The target is an integron-associated effector binding protein domain-containing protein, possibly a single domain of it: MTDYPVVHELGRIDVVEREDASALSRDVPGDLVTVQAAWPAFEGEFDSLQGRAMMGLVYDGVYRLSSVRLDRDDDNPLDLDETVIPGGTYLRLRLRGTAPEIYGQIGPAFDELFAHADHDTSRPHIEHYRREGEVDCLVPVRHIVDAR

The starting design is a 66-residue minibinder: HMSKEEIIKELQEQILYMMAYLMAAMRQMRRRGNKTAKKIYKALMKVQNSLPETYNALQEILDELQ

Here is the predicted structure of the unmutated complex.
């Protein structure tokens, strides 16, 4: 836990450090209906979702569907883009709930995170679909500074 | 007494809700991976693939109504 986290009704805001991660990705237009349709198609590219992290990277007008590479991916070439999920310092708000209601909370969660973050615009913000019922919302920040 | 615009917006919200539900259900079927789950997944994919066209067609109508 970081010192002085802002307590939010949707969840607690934490400071987290992440390392760069090699990923397999597909870019789609960033509108909601396209992104929602793209997730099942993307997840269907993989033989198994066992042990897979699924992350949506939000760029201006583009949504990068991403999964962190696993050792087994070296044995099964896929027709996906090889990318890097940027590491560094992020503010995180972890949402808990049932789908699809939890997905309606992502927008408000990012509104709250951006209100507290010195957003590093050189990196995307991230939706990390951890497991059933958990979504991490991540905003990249330059340094740990006051949220003004 | 919903207007045509209000009806179209409500239908679009229901389509988005259905797509989100299908996304979650399809993820669960992929995790189970048995023969029945694979059949369900394929059926849900057919439905999921058709919904964006309907959403976009409704959006075009909504744009004409302003």
């Amino acid at each position: 836990m970081t010192d002085y986290p802002v307590v939010h009704e949707l969840g607690r805001i934490d400071v987290v450090e992440r390392e760069d991660a090699s990923a397999l990705s597909r870019d789609v237009p960033g509108d909601l209906v396209t992104v929602q349709a793209a997730w099942p198609a993307f997840e269907g590219e993989f033989d198994s979702l066992q042990g897979r992290a699924m992350m949506g990277l939000v760029y201006d007008g583009v949504y990068r569907l991403s999964s962190v590479r696993l050792d087994r991916d070296d044995d099964n070439p896929l027709d996906l883009d090889e990318t890097v999920i940027p590491g560094g310092t992020y503010l995180r708000l972890r949402l808990r709930g049932t789908a699809p209601e939890i997905y309606g909370q992502i927008g408000p969660a990012f509104d709250e995170l951006f209100a507290h973050a010195d957003h590093d615009t050189s990196r995307p913000h991230i939706e990390h679909y951890r497991r059933e019922g958990e979504v991490d919302c991540l905003v990249p920040v330059r340094h740990i500074v006051d949220a003004r | 007494h919903m207007s045509k615009e209000e009806i179209i917006k409500e239908l679009q919200e229901q389509i988005l809700y259905m797509m989100a539900y299908l996304m979650a259900a399809m993820r669960q079927m992929r995790r189970r991976g048995n023969k029945t789950a694979k059949k369900i997944y394929k059926a849900l994919m057919k439905v999921q693939n058709s919904l964006p066209e309907t959403y976009n067609a409704l959006q075009e109508i909504l744009d004409e109504l302003q």

The site centres on a helical stretch of the target from L32 to G44, where V33, A37, W39 and P40 offer nonpolar surface beside acidic E43. It extends to the target's F46–Q50 loop, a patch from A99 to Y103, and E132. Binder helix 1 spans these regions, while helix 2 lies along target V33 to P40. All structures and outcomes here are computed, with each effect judged by a structure prediction model's score for the interface and nothing measured in the lab.

The starting design is the first baseline. R31I replaces a helix 1 arginine that has no steady contact with the target. Predicted binding is about the same, and R31 stays. Isoleucine finds no steady partner either, although contacts appear elsewhere, including binder A20 against target Y103.

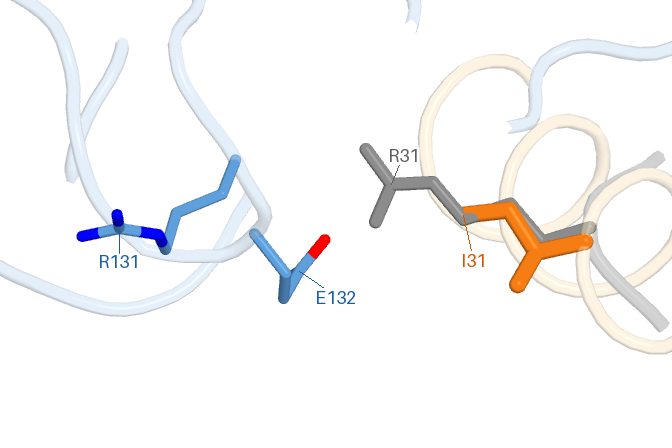
R31I near target R131 and E132, with the old side chain gray, the new one orange and target residues blue. In every panel, a dashed line is a polar contact in that particular model; a bond that most other predictions lack is treated as absent in the text.

Y17K changes a helix 1 tyrosine that rests on target P100 and hydrogen-bonds to target E101. The score hardly moves, leaving the baseline as it is. Lysine holds neither contact, which suggests that they contribute little in this design.

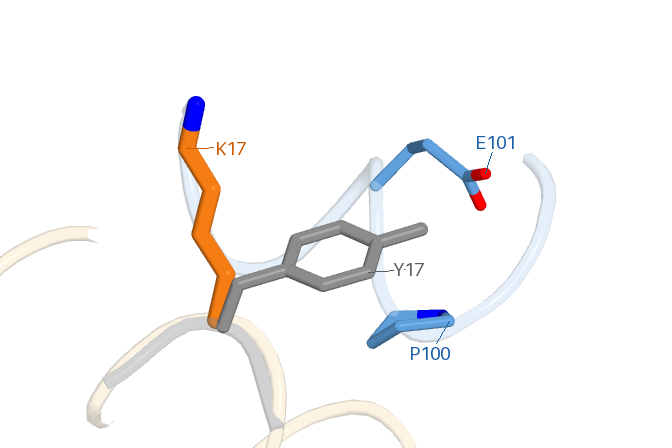
Y17K beside target P100 and E101.

One variant combines L16F, A24G, R27K and P52S. Binder L16 sits against target L32 and V33, A24 grazes target A99 and Y103, R27 bonds to target E43 and Y103, and P52 meets target V33. The combination is predicted to bind far worse and is dropped. The model cannot place the binder confidently. Glycine may destabilize helix 1, but no single substitution can be blamed from this variant.

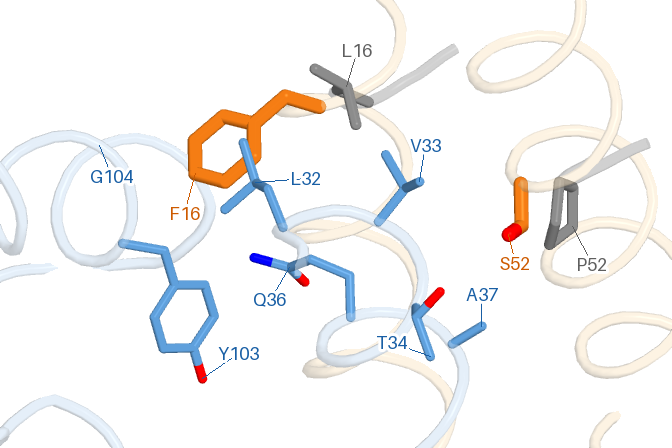
L16F and P52S with target L32, V33, T34, Q36 and A37.

L16F alone enlarges the helix 1 side chain facing target L32 and V33. It is predicted to weaken binding, so leucine stays. Phenylalanine keeps target L32 but trades V33 for Q36, perhaps because a rigid ring fits this spot less well than a branched chain.

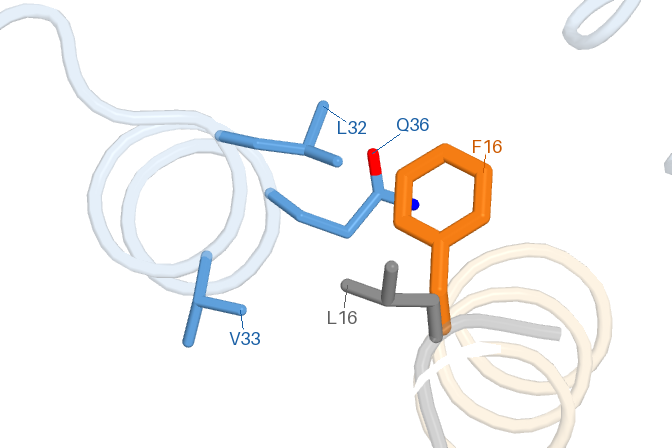
L16F beside target L32, V33 and Q36.

On helix 2, P52F replaces the proline that touches target V33. This variant is predicted to bind far better and becomes the baseline. Phenylalanine covers target V33, T34 and A37, and binder M45 gains target A41, though binder Q48 leaves target P40. The ring probably buries more nonpolar surface, and removing a mid-helix proline may also steady the backbone.

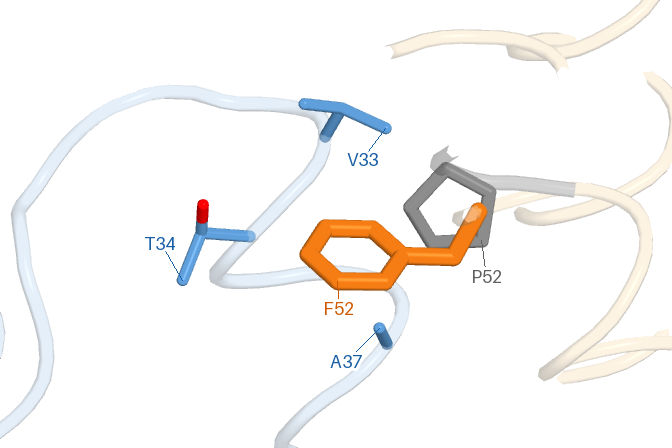
P52F with target V33, T34 and A37.

R30D reverses the charge of a helix 1 residue that lies against target G44 and L49 and hydrogen-bonds to the backbone of target F46. By the score it is far inferior, and it is rejected. Aspartate still touches target L49 but loses the hydrogen bond and sits close to target E43. Repulsion between the acids probably compounds that loss, despite a new salt bridge from binder R31 to target E132.

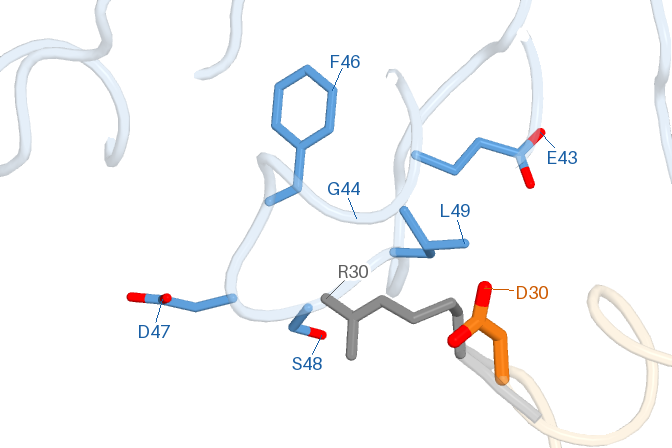
R30D among target E43, G44, F46 and L49.

R30S puts a small, neutral residue in place of the same arginine, next to target G44, F46 and L49. The model makes this variant less likely to bind, so R30 remains. Serine retains only target L49. With no added negative charge to blame, the likely problem is a side chain too short to reach the target backbone.

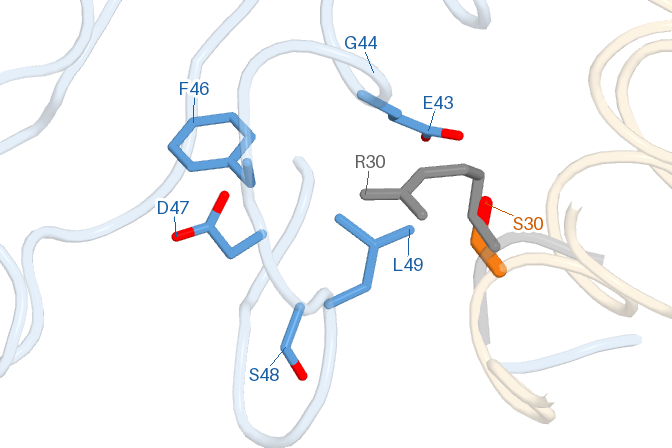
R30S among target E43, G44, F46 and L49.

M26K alters the helix 1 methionine resting on target P40. Predicted binding is far weaker, and methionine is kept. No reliable pose emerges, so the contacts offer no explanation, but burying a charge against a nonpolar proline ring would plausibly be costly.

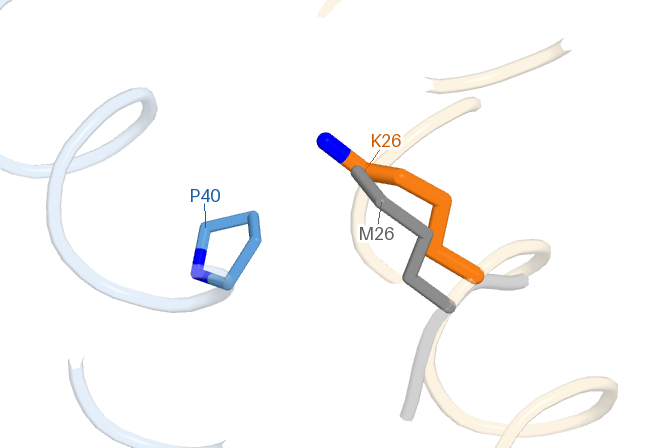
M26K beside target P40.

R31Y revisits an arginine that, in this baseline, just brushes target L49. The substitution is predicted to strengthen binding and is carried forward. Tyrosine makes only light contact with target L49 and Q50, while binder M23 gains target Q36. These small changes do not clearly explain the gain.

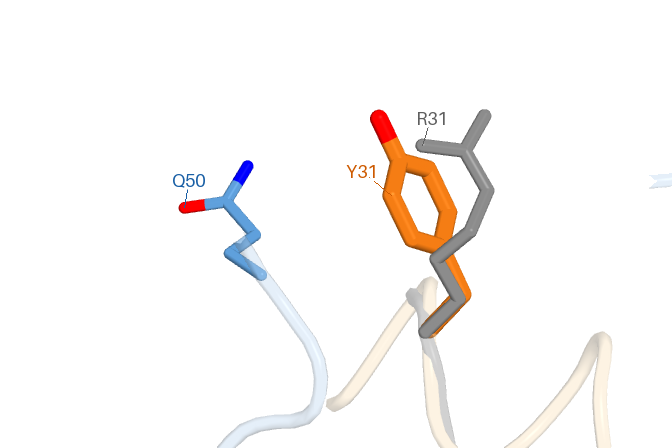
R31Y beside target Q50.

Y17L, M26Y, Y41R and Y55F come together. Binder Y17 contacts target P100 and E101, M26 leans on target P40, Y41 hydrogen-bonds to that proline's backbone, and Y55 meets target V33. This variant is far less likely to bind, by the model, and is set aside. Its placement is uncertain. Crowding or added charge around target P40 could be responsible, but the individual effects cannot be separated.

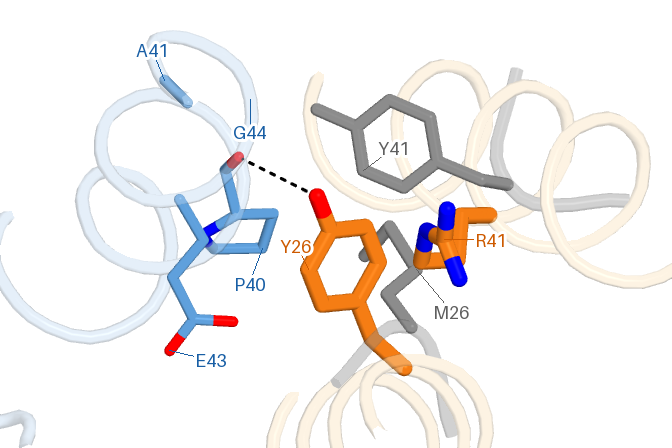
M26Y and Y41R with target P40, A41, E43 and G44.

Another variant joins R27Y, R30K, Y41F and N56M. Binder R27 forms a salt bridge with target E43, hydrogen-bonds to target Y103 and touches target Y129, while R30 contacts target G44, F46 and L49. On helix 2, Y41 bonds to the backbone of target P40, and N56 grazes target V33. The set is superior by the score and becomes the baseline. Y27 and K30 both lie against target E43 and L49, with K30 preserving the bond to the target F46 backbone. F41 settles on target P40 and G44, and M56 remains marginal. New packing may outweigh the lost polar bonds, though no substitution can be credited alone.

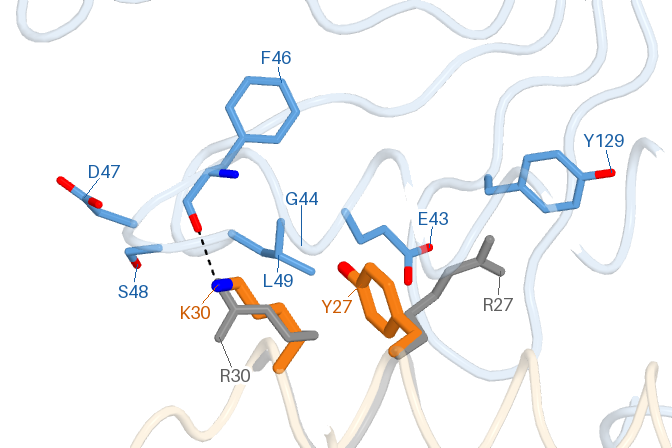
R30K and R27Y with target E43, F46, L49 and Y129.

M45K replaces the helix 2 methionine that presses on target P40. It is predicted to bind far worse and is discarded. Lysine has no steady contact, the pose shifts, and binder F41 and F52 lose target G44 and T34, respectively. Methionine's nonpolar contact probably helps seat helix 2.

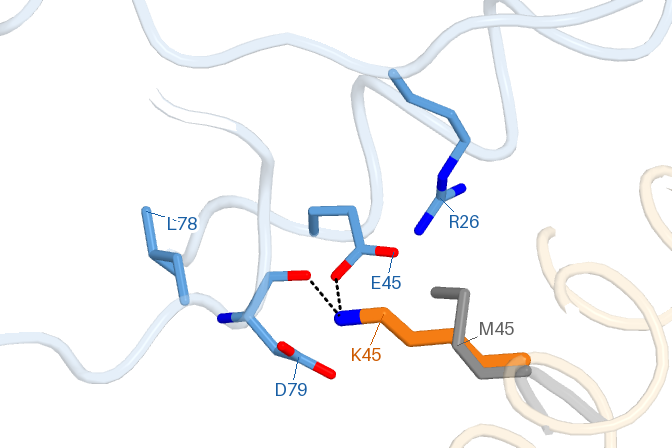
M45K with target R26, E45, L78 and D79, the baseline binder superimposed on the variant's pose.

K30Q removes the charge from the residue that touches target E43 and L49 and bonds to the target F46 backbone. Predicted binding is essentially unchanged, and lysine stays. Glutamine hydrogen-bonds to the backbones of target E43 and F46 and keeps target L49. Taken with serine and aspartate, this suggests that reach and hydrogen-bond donation matter more here than positive charge.

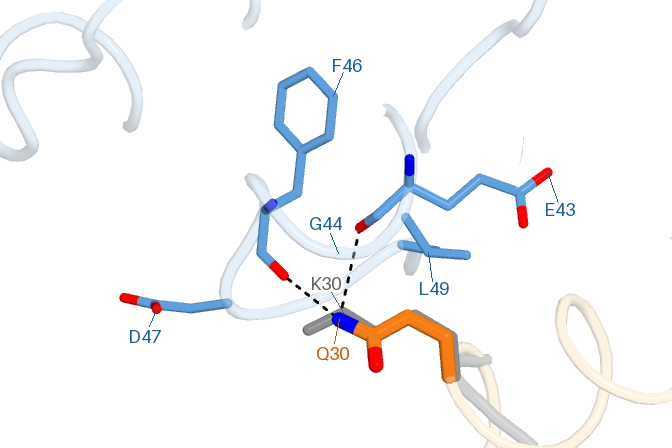
K30Q among target E43, F46 and L49.

Q48D shortens a helix 2 side chain that hydrogen-bonds to the backbone of target Q36. The result is inferior by the score, so glutamine is retained. Aspartate only skims target A37 and P40, and binder F52 loses target T34. A carboxylate cannot donate a hydrogen bond as the amide does, which may explain the decline.

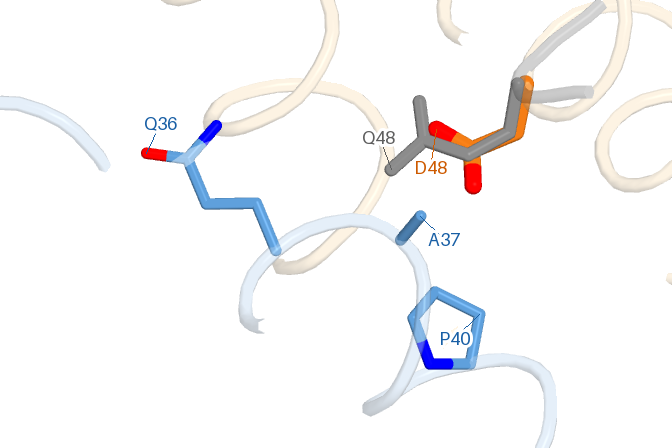
Q48D with target Q36, A37 and P40.

M56L exchanges a helix 2 residue at the fringe of target V33. The variant scores about level with the baseline, which stands. Leucine makes no steady contact, consistent with a peripheral position.

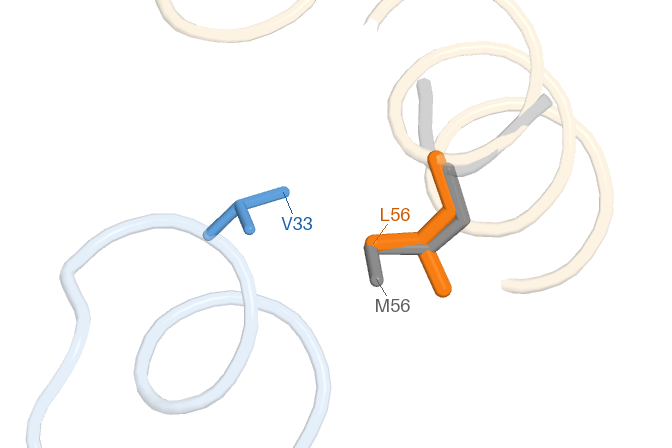
M56L near target V33.

M45V puts a shorter, branched side chain where methionine meets target P40. Binding is predicted to weaken, and M45 stays. Valine has no steady target contact, so being nonpolar seems insufficient without the length to reach the proline.

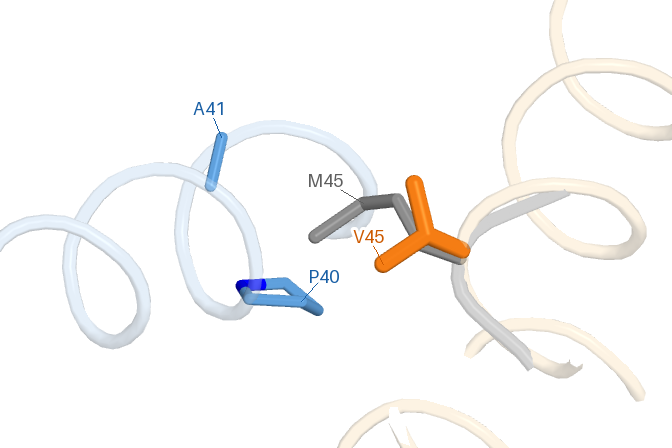
M45V near target P40 and A41.

The best design overall carries R27Y, R30K, R31Y, Y41F, P52F and N56M, has a confidently modelled interface, and is predicted to bind far better than the start: HMSKEEIIKELQEQILYMMAYLMAAMYQMKYRGNKTAKKIFKALMKVQNSLFETYMALQEILDELQ

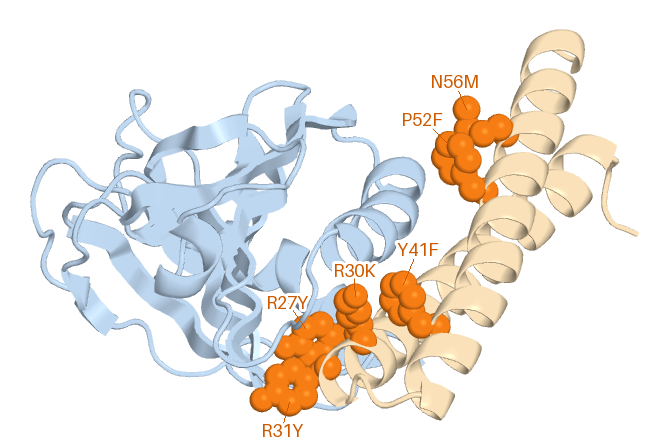
The whole final complex, with the target pale blue, the binder pale orange and side chains that differ from the start as orange spheres.

The predictions favor a binder that covers the target's V33–P40 helical face with nonpolar side chains. The clearest gain comes from phenylalanine at binder position 52, over target V33, T34 and A37. Methionines at binder positions 26 and 45 suit target P40, and leucine is preferred to phenylalanine at 16. Binder M19 and M23 also line this face, though neither is varied.

Hydrogen bonds to the target backbone appear to matter too. Binder position 30 favors a long donor such as arginine, lysine or glutamine, and 48 favors glutamine over aspartate. Tyrosine is favored at 31, where it lies against target L49 and Q50 in the final model, while binder Y27 and F41 are supported only as part of a group. Binder positions 17 and 56 tolerate the single substitutions tried. The predictions argue against lysine at 26 or 45, aspartate at 30 or 48, short side chains at 30 or 45, and proline at 52.